Researcher: The target is the putative sugar epimerase YhfK from Corynebacterium: MTQQHTVLIVGGHGKVALKLAPLLTERGMHVSSMIRSSEQAEDIQATGAEPVIADVRNLSAKDWDELLQGVDTLIWSAGAGGKGGTENTYAVDRDAAIASIGATERAGIRYIMVSFWGATTRAIPEDHPLHHYGLAKKAADEALLDSKLEFAILAPTALSEEDATGIALHSLEDSQAAPERDTSRELVARVAAFQAQSEHLPNAILPFCDGEDAIPEAFGIA

The starting design is a 66-residue minibinder: SLMERFERIKKRFEELKKYPNEEEEDKLEKEASEAYNELVEKGSEREEFIKAKEYLGFVLIVLFLH

Modelled complex:
Amino acid sequence: MTQQHTVLIVGGHGKVALKLAPLLTERGMHVSSMIRSSEQAEDIQATGAEPVIADVRNLSAKDWDELLQGVDTLIWSAGAGGKGGTENTYAVDRDAAIASIGATERAGIRYIMVSFWGATTRAIPEDHPLHHYGLAKKAADEALLDSKLEFAILAPTALSEEDATGIALHSLEDSQAAPERDTSRELVARVAAFQAQSEHLPNAILPFCDGEDAIPEAFGIA
Amino acid sequence: SLMERFERIKKRFEELKKYPNEEEEDKLEKEASEAYNELVEKGSEREEFIKAKEYLGFVLIVLFLH
């Protein structure tokens, strides 16, 4: 009996997540997509994923452990995006993300984080309205970097709804500077699916945008 | 002017932070992207344009993650 790879997507109704779930199911994976409202369940079912109704702000460590039963990879694609005030930003983008990292460590499974270009290498200025969002995502990325997990941190530039091209994979050092090009949400989804299907994750931050390379070649797989 | 557009976008984004509104987010996304692209094409080394481009770059990266 062949074991099916199971993925849990946190933030399952987000624009990236809705593109990601079909890619994972097409690759033969079982997908659970976490959403906050049953009103979104039909959209999730249309992707081929199973809806899981939960609010990350309310999950205890025991709740996380139960949710991760049978899961092989957690993909974090959730975020408040600076909406709902600073308290909500820290509750979701920092605290819930870090709680999920802890739970993933206890379960002994893999973690894929959707972050952003420069989250750890650039500072969003103190007088910028997204300053606290930047601090929250940096804290979550650093918690993952400091973990014992097998992981990948996807750090795309500004997201677009354009058709995906190939990829331009960058170094962490490159992410210290302002980016030059947007990233399609479809490309982010394709990179996440590629990582989920990979035998090993790089344990690194992966800055990238749309570009000219095929994804397998960019990651050193012919 | 481009700097006047930037200041209006900046004010509207600060309001969206306090009072989220999906329709306004979509409109601001388009306007911010257009202003950002104009700043990139202008290629000015004047500090005010460099700072405006940096500000909008972060807005566009973060605004679209959801």

How does it sit?

Modeller: All structures and outcomes here come from computation, not experiment. The binder's third helix lays Tyr55, Phe58, Ile61 and Val62 across target Phe116 and the stretch from Arg122 to Tyr133. Its first helix meets target Pro129, its second reaches target Lys83, and its tail ends beside target Lys15.

Researcher: Binder Glu25 forms a salt bridge with target Lys83. Would p.Glu25Tyr outcompete the starting design?

Modeller: Plausibly not; they look evenly matched in the predictions. Tyrosine rests against Lys83, perhaps compensating for the missing charge pair. The start remains the parent.

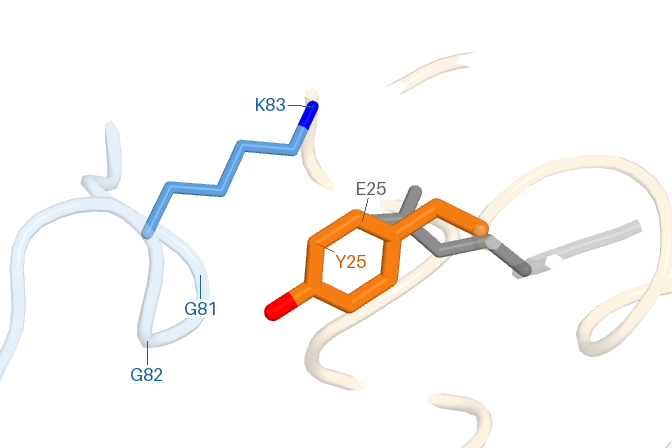
The p.Glu25Tyr site with target Gly81, Gly82 and Lys83, showing the old side chain gray, the new orange and target residues blue. The close-ups each come from a single predicted structure, whose polar contacts are dashed; the text counts only contacts that most of the models share.

Researcher: Binder Glu54 grazes target Pro125, while Val62 nestles against target Gly81, Leu130 and Tyr133. With p.Glu54Thr/p.Val62Asn, do we lose affinity?

Modeller: Yes, predicted affinity falls sharply, and no reliable pose emerges. A polar amide may suit that greasy patch poorly, though the substitutions cannot be separated.

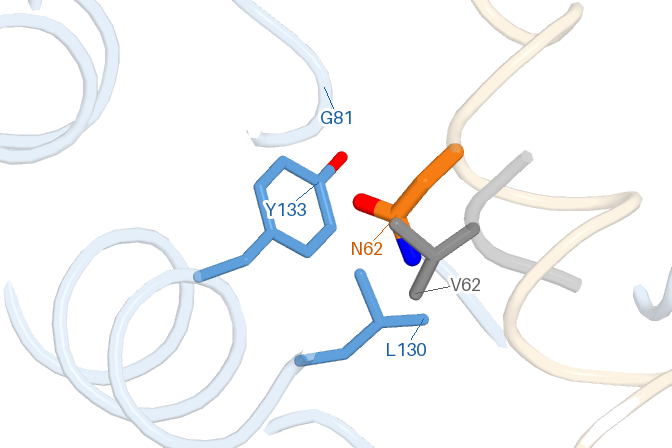
The p.Val62Asn site with target Gly81, Leu130 and Tyr133.

Researcher: Binder Pro20 touches target Lys83, and Phe58 lies against target Arg122, Ile124, Pro125 and His128. Is p.Pro20Ser/p.Phe58Arg affinity-enhancing, affinity-reducing or affinity-neutral?

Modeller: Affinity-reducing, as predicted, with the binder's placement uncertain. Arginine near target Arg122 might be repelled, or serine might loosen the binder's loop.

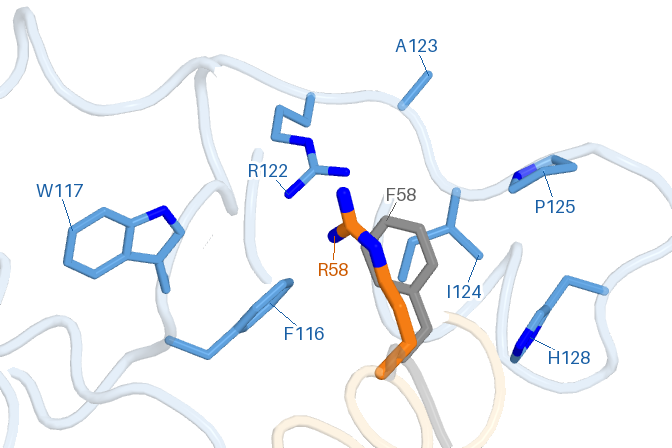
The p.Phe58Arg site with target Arg122, Ile124, Pro125 and His128.

Researcher: At that same phenylalanine, which direction does binding move with p.Phe58Trp?

Modeller: Upward, by a large predicted margin. Tryptophan keeps target Arg122, Ile124 and His128 and exchanges Pro125 for Phe116. Its broader ring probably fills this hollow better. This variant becomes the parent.

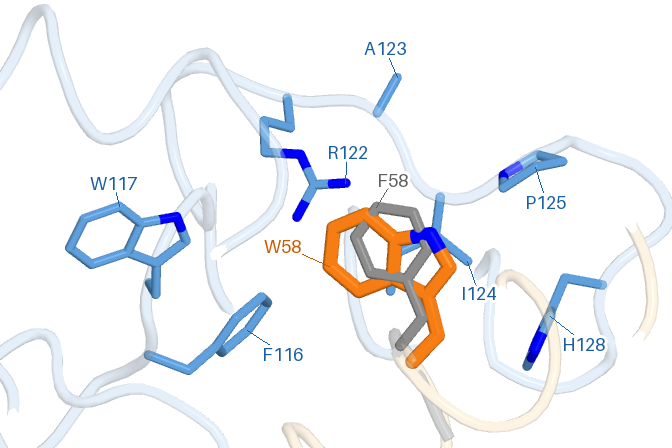
The p.Phe58Trp site with target Phe116, Arg122, Ile124 and His128.

Researcher: Binder Lys17 touches target Pro129 and shares a backbone hydrogen bond with Gly84. Binder Tyr55 leans on target His128 and Pro129, its backbone bonding to His128. Would p.Lys17Leu/p.Tyr55Trp outcompete the parent?

Modeller: Yes, it is predicted to. Both positions keep their contacts, and leucine adds target Gly82 and Lys83. An uncharged side chain may suit that lysine-bearing loop, but neither substitution can take sole credit. Both carry forward.

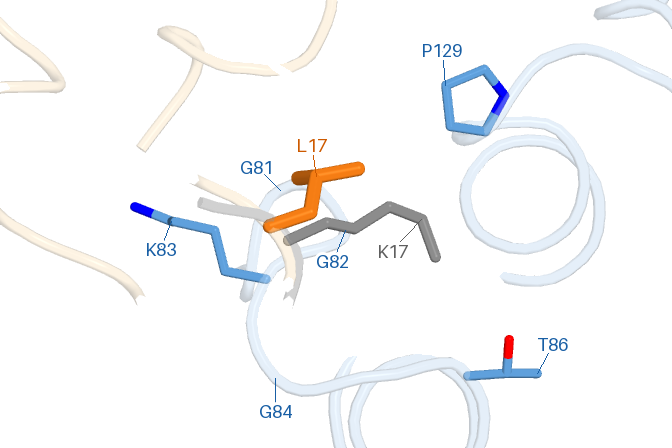
The p.Lys17Leu site with target Gly82, Lys83, Gly84 and Pro129.

Researcher: Binder Leu17 now holds that loop, and Asp26 forms a salt bridge with target Lys15. Does p.Leu17Pro/p.Asp26Asn cost affinity?

Modeller: Yes, computed affinity falls. Proline makes no lasting contact, and binder Lys18 takes over the bond to target Gly84. Asparagine hydrogen-bonds to target Lys15. Lost packing, lost charge or both could be responsible.

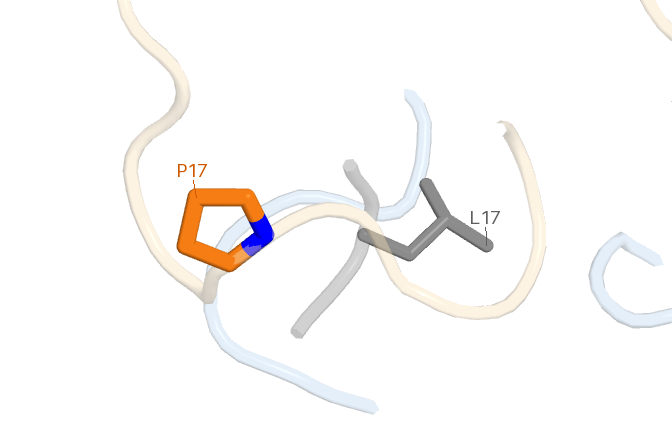
The p.Leu17Pro site, with the parent laid onto the new pose.

Researcher: Binder Leu65 contacts target Val114, Ser115, Phe116 and Leu159, while His66 bonds backbone to backbone with target Lys15. How would you categorise p.Leu65Tyr/p.His66Tyr?

Modeller: Affinity-neutral in the predictions. Tyr65 shifts to target Gly79, and Tyr66 only skims the surface. New packing, including binder Phe64 against target Leu159, may compensate. The parent stays.

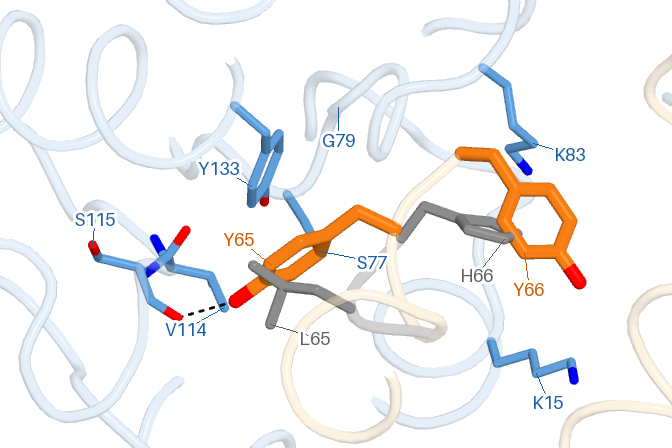
The p.Leu65Tyr/p.His66Tyr sites with target Lys15, Gly79 and Val114, the parent laid onto the new pose.

Researcher: Binder Asp26 pairs with target Lys15, and Trp55 covers target His128 and Pro129. Which way does binding move with p.Asp26Glu/p.Trp55Leu?

Modeller: Downward, as modelled. Glutamate loses the salt bridge despite keeping the charge, and leucine retains His128 but not Pro129. Either loss could matter.

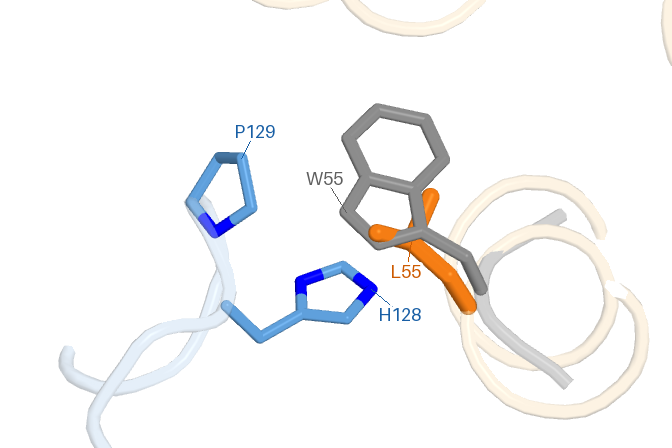
The p.Trp55Leu site with target His128 and Pro129.

Researcher: Binder Glu29 forms salt bridges with target Lys15 and Arg185. Would p.Glu29Asp outcompete the parent?

Modeller: Plausibly not; they are predicted to be level. Aspartate keeps both bridges, though it sits near the like-charged target Glu161. Either acid seems adequate, and glutamate stays.

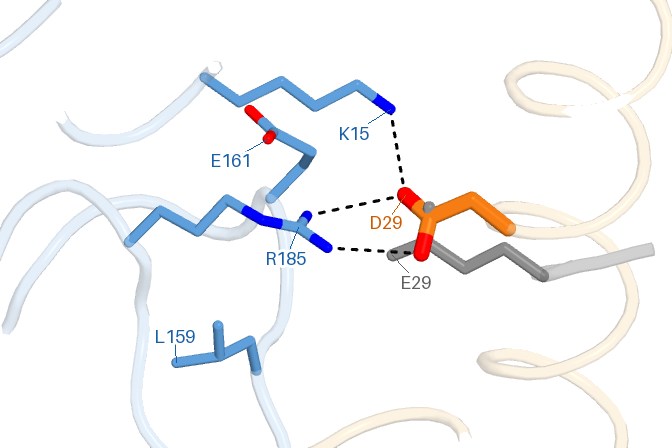
The p.Glu29Asp site with target Lys15, Glu161 and Arg185.

Researcher: Binder Glu25 still pairs with target Lys83. If we make p.Glu25His, do we lose affinity?

Modeller: No, predicted affinity is kept. Histidine hydrogen-bonds to Lys83. Together with the tyrosine result, this suggests the charge here is dispensable. The parent is unchanged.

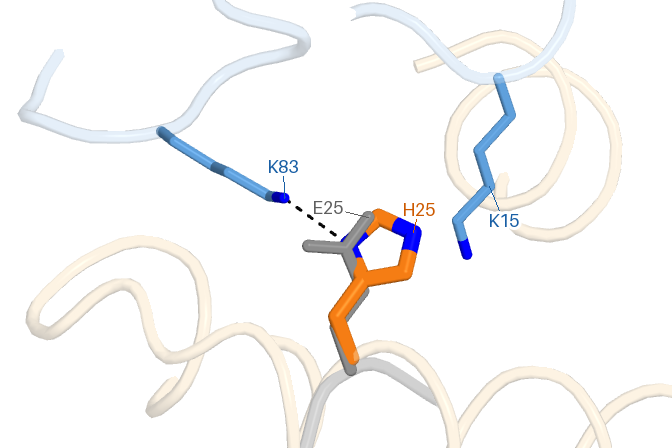
The p.Glu25His site with target Lys15 and Lys83.

Researcher: Binder Trp58 sits among target Phe116, Arg122, Ile124 and His128. Which category fits p.Trp58Tyr?

Modeller: Affinity-neutral, by computation. Tyrosine keeps all but Arg122. Like tryptophan, it reaches Phe116, so an aromatic somewhat larger than phenylalanine may suffice. Tryptophan stays.

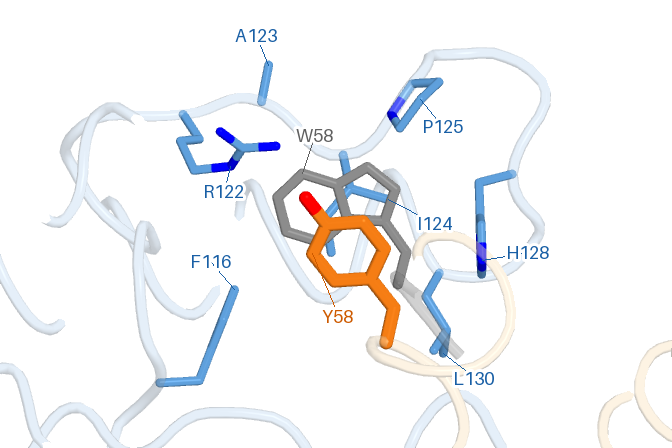
The p.Trp58Tyr site with target Phe116, Arg122, Ile124 and His128.

Researcher: Binder Trp55 rests on target His128 and Pro129, and Leu63 on target Lys83. Where does binding go with p.Trp55Tyr/p.Leu63Phe?

Modeller: Upward, in the predictions. Both positions keep their partners, so those contacts do not explain the gain. Phenylalanine may cover the lysine's hydrocarbon stem better, but its effect is not isolated. Elsewhere, binder Glu14 regains target Pro129, and His66 meets target Ser77. This is the new parent.

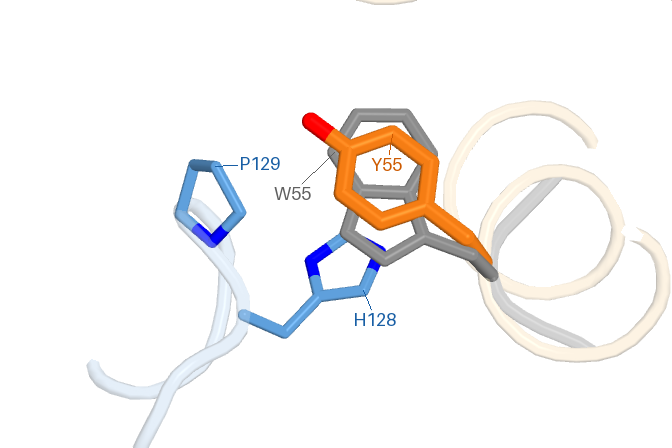
The p.Trp55Tyr site with target His128 and Pro129.

Researcher: The restored Tyr55 lies on target His128 and Pro129, while binder Val59 brushes target His128 and Leu130. Would p.Tyr55Ser/p.Val59Leu outcompete the parent?

Modeller: No, it is predicted to lose heavily. Serine hydrogen-bonds to His128 but supplies none of the ring's packing, and leucine remains peripheral. Binder Glu29 also loses its bridge to target Lys15. The missing ring is a likely cause, though leucine may contribute.

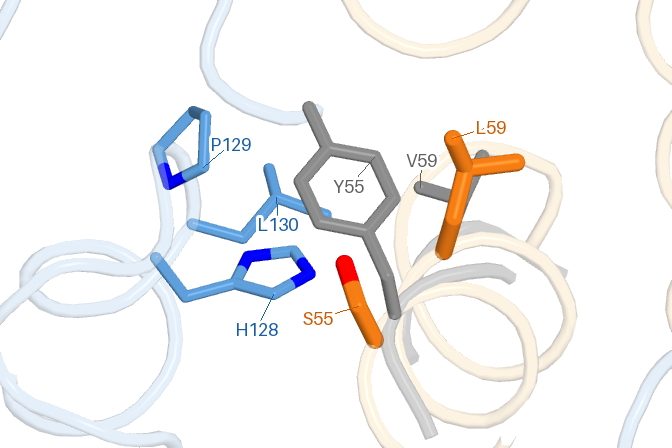
The p.Tyr55Ser/p.Val59Leu sites with target His128, Pro129 and Leu130.

Researcher: Binder Tyr36 just reaches target Pro179. Do we lose affinity with p.Tyr36Ser?

Modeller: No, modelled affinity holds. Serine has no persistent partner, suggesting the ring contributed little. The parent stands.

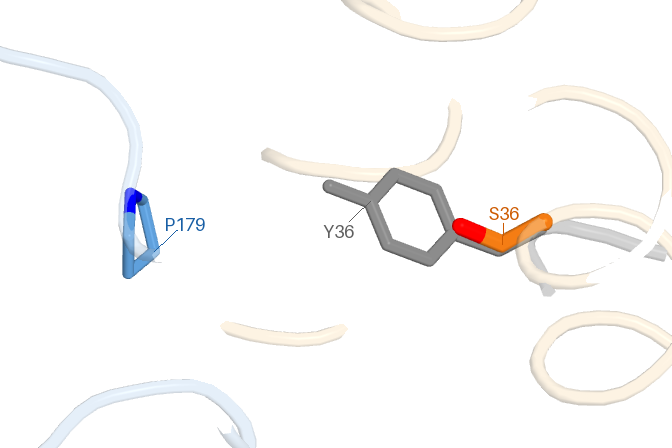
The p.Tyr36Ser site with target Pro179.

Researcher: Binder Val62 contacts target Phe116, Leu130 and Tyr133. Binder His66 lies along target Ser77 to Gly79, hydrogen-bonding to Ser77, Ala78, Tyr133 and Lys15. Categorise p.Val62Ala/p.His66Ser.

Modeller: Affinity-neutral, as computed, so neither is adopted. Alanine keeps Phe116 and Tyr133, while serine keeps only the backbone bond to Lys15. A small nonpolar residue seems sufficient at 62, and histidine's network may matter less than it appears to.

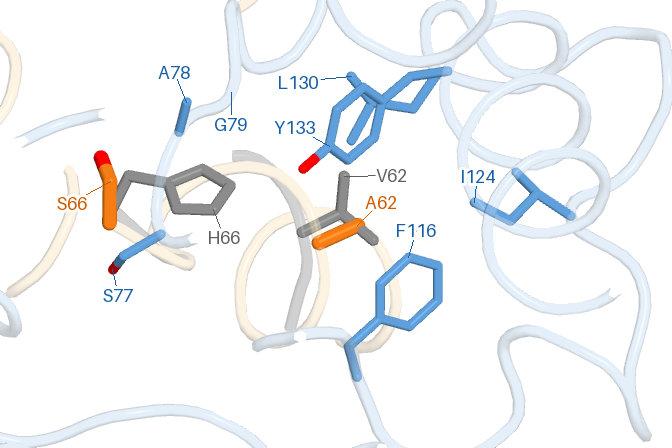
The p.Val62Ala/p.His66Ser sites with target Ser77, Ala78, Phe116 and Tyr133.

Researcher: Binder Leu16 lightly touches target Lys83, and Phe63 presses against it. Which direction does binding move with p.Leu16Arg/p.Phe63Gln?

Modeller: Downward, the predictions say. Arginine puts a positive charge beside Lys83, while glutamine leaves that lysine to touch target Gly81 and hydrogen-bond to its backbone. Repulsion and lost packing are both plausible causes.

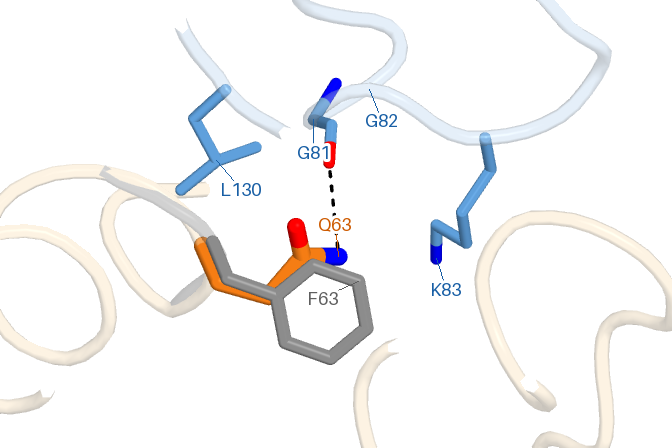
The p.Phe63Gln site with target Gly81, Gly82 and Lys83.

Researcher: Which design is best overall?

Modeller: The current parent, p.Lys17Leu/p.Phe58Trp/p.Leu63Phe relative to the start, with position 55 back at tyrosine. It is predicted to bind far better than the start, with a confidently modelled interface.

Its sequence is: SLMERFERIKKRFEELLKYPNEEEEDKLEKEASEAYNELVEKGSEREEFIKAKEYLGWVLIVFFLH

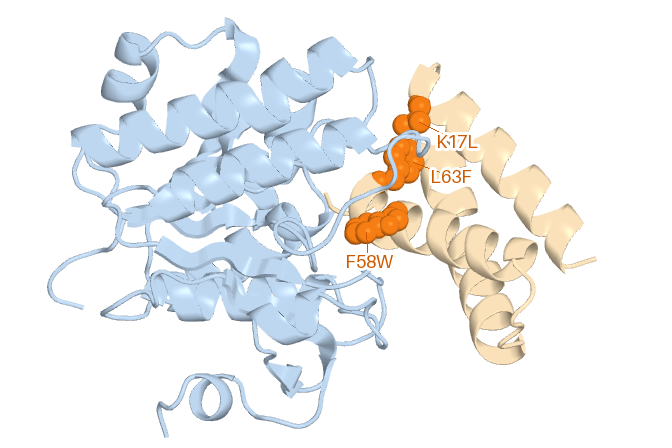
The final complex, with the target pale blue, the binder pale orange and side chains differing from the start as orange spheres.

Researcher: What does this target want from a binder?

Modeller: The predictions favor an aromatic, largely nonpolar face on the third helix. The clearest evidence is at binder position 58, where tryptophan or tyrosine reaches target Phe116, Ile124 and His128. Paired substitutions suggest, less firmly, an aromatic at 55 over target His128 and Pro129, a small nonpolar residue at 62, and leucine at 17 and phenylalanine at 63 around target Lys83. They also support keeping aspartate at 26 for target Lys15, and accept either acid at 29 for target Lys15 and Arg185.

Binder positions 25, 36, 65 and 66 tolerate the substitutions tried. The predictions disfavor variants with arginine at 16 or 58, proline at 17, amides at 62 or 63, or no ring at 55, although each of these comes with a second substitution that may share the blame.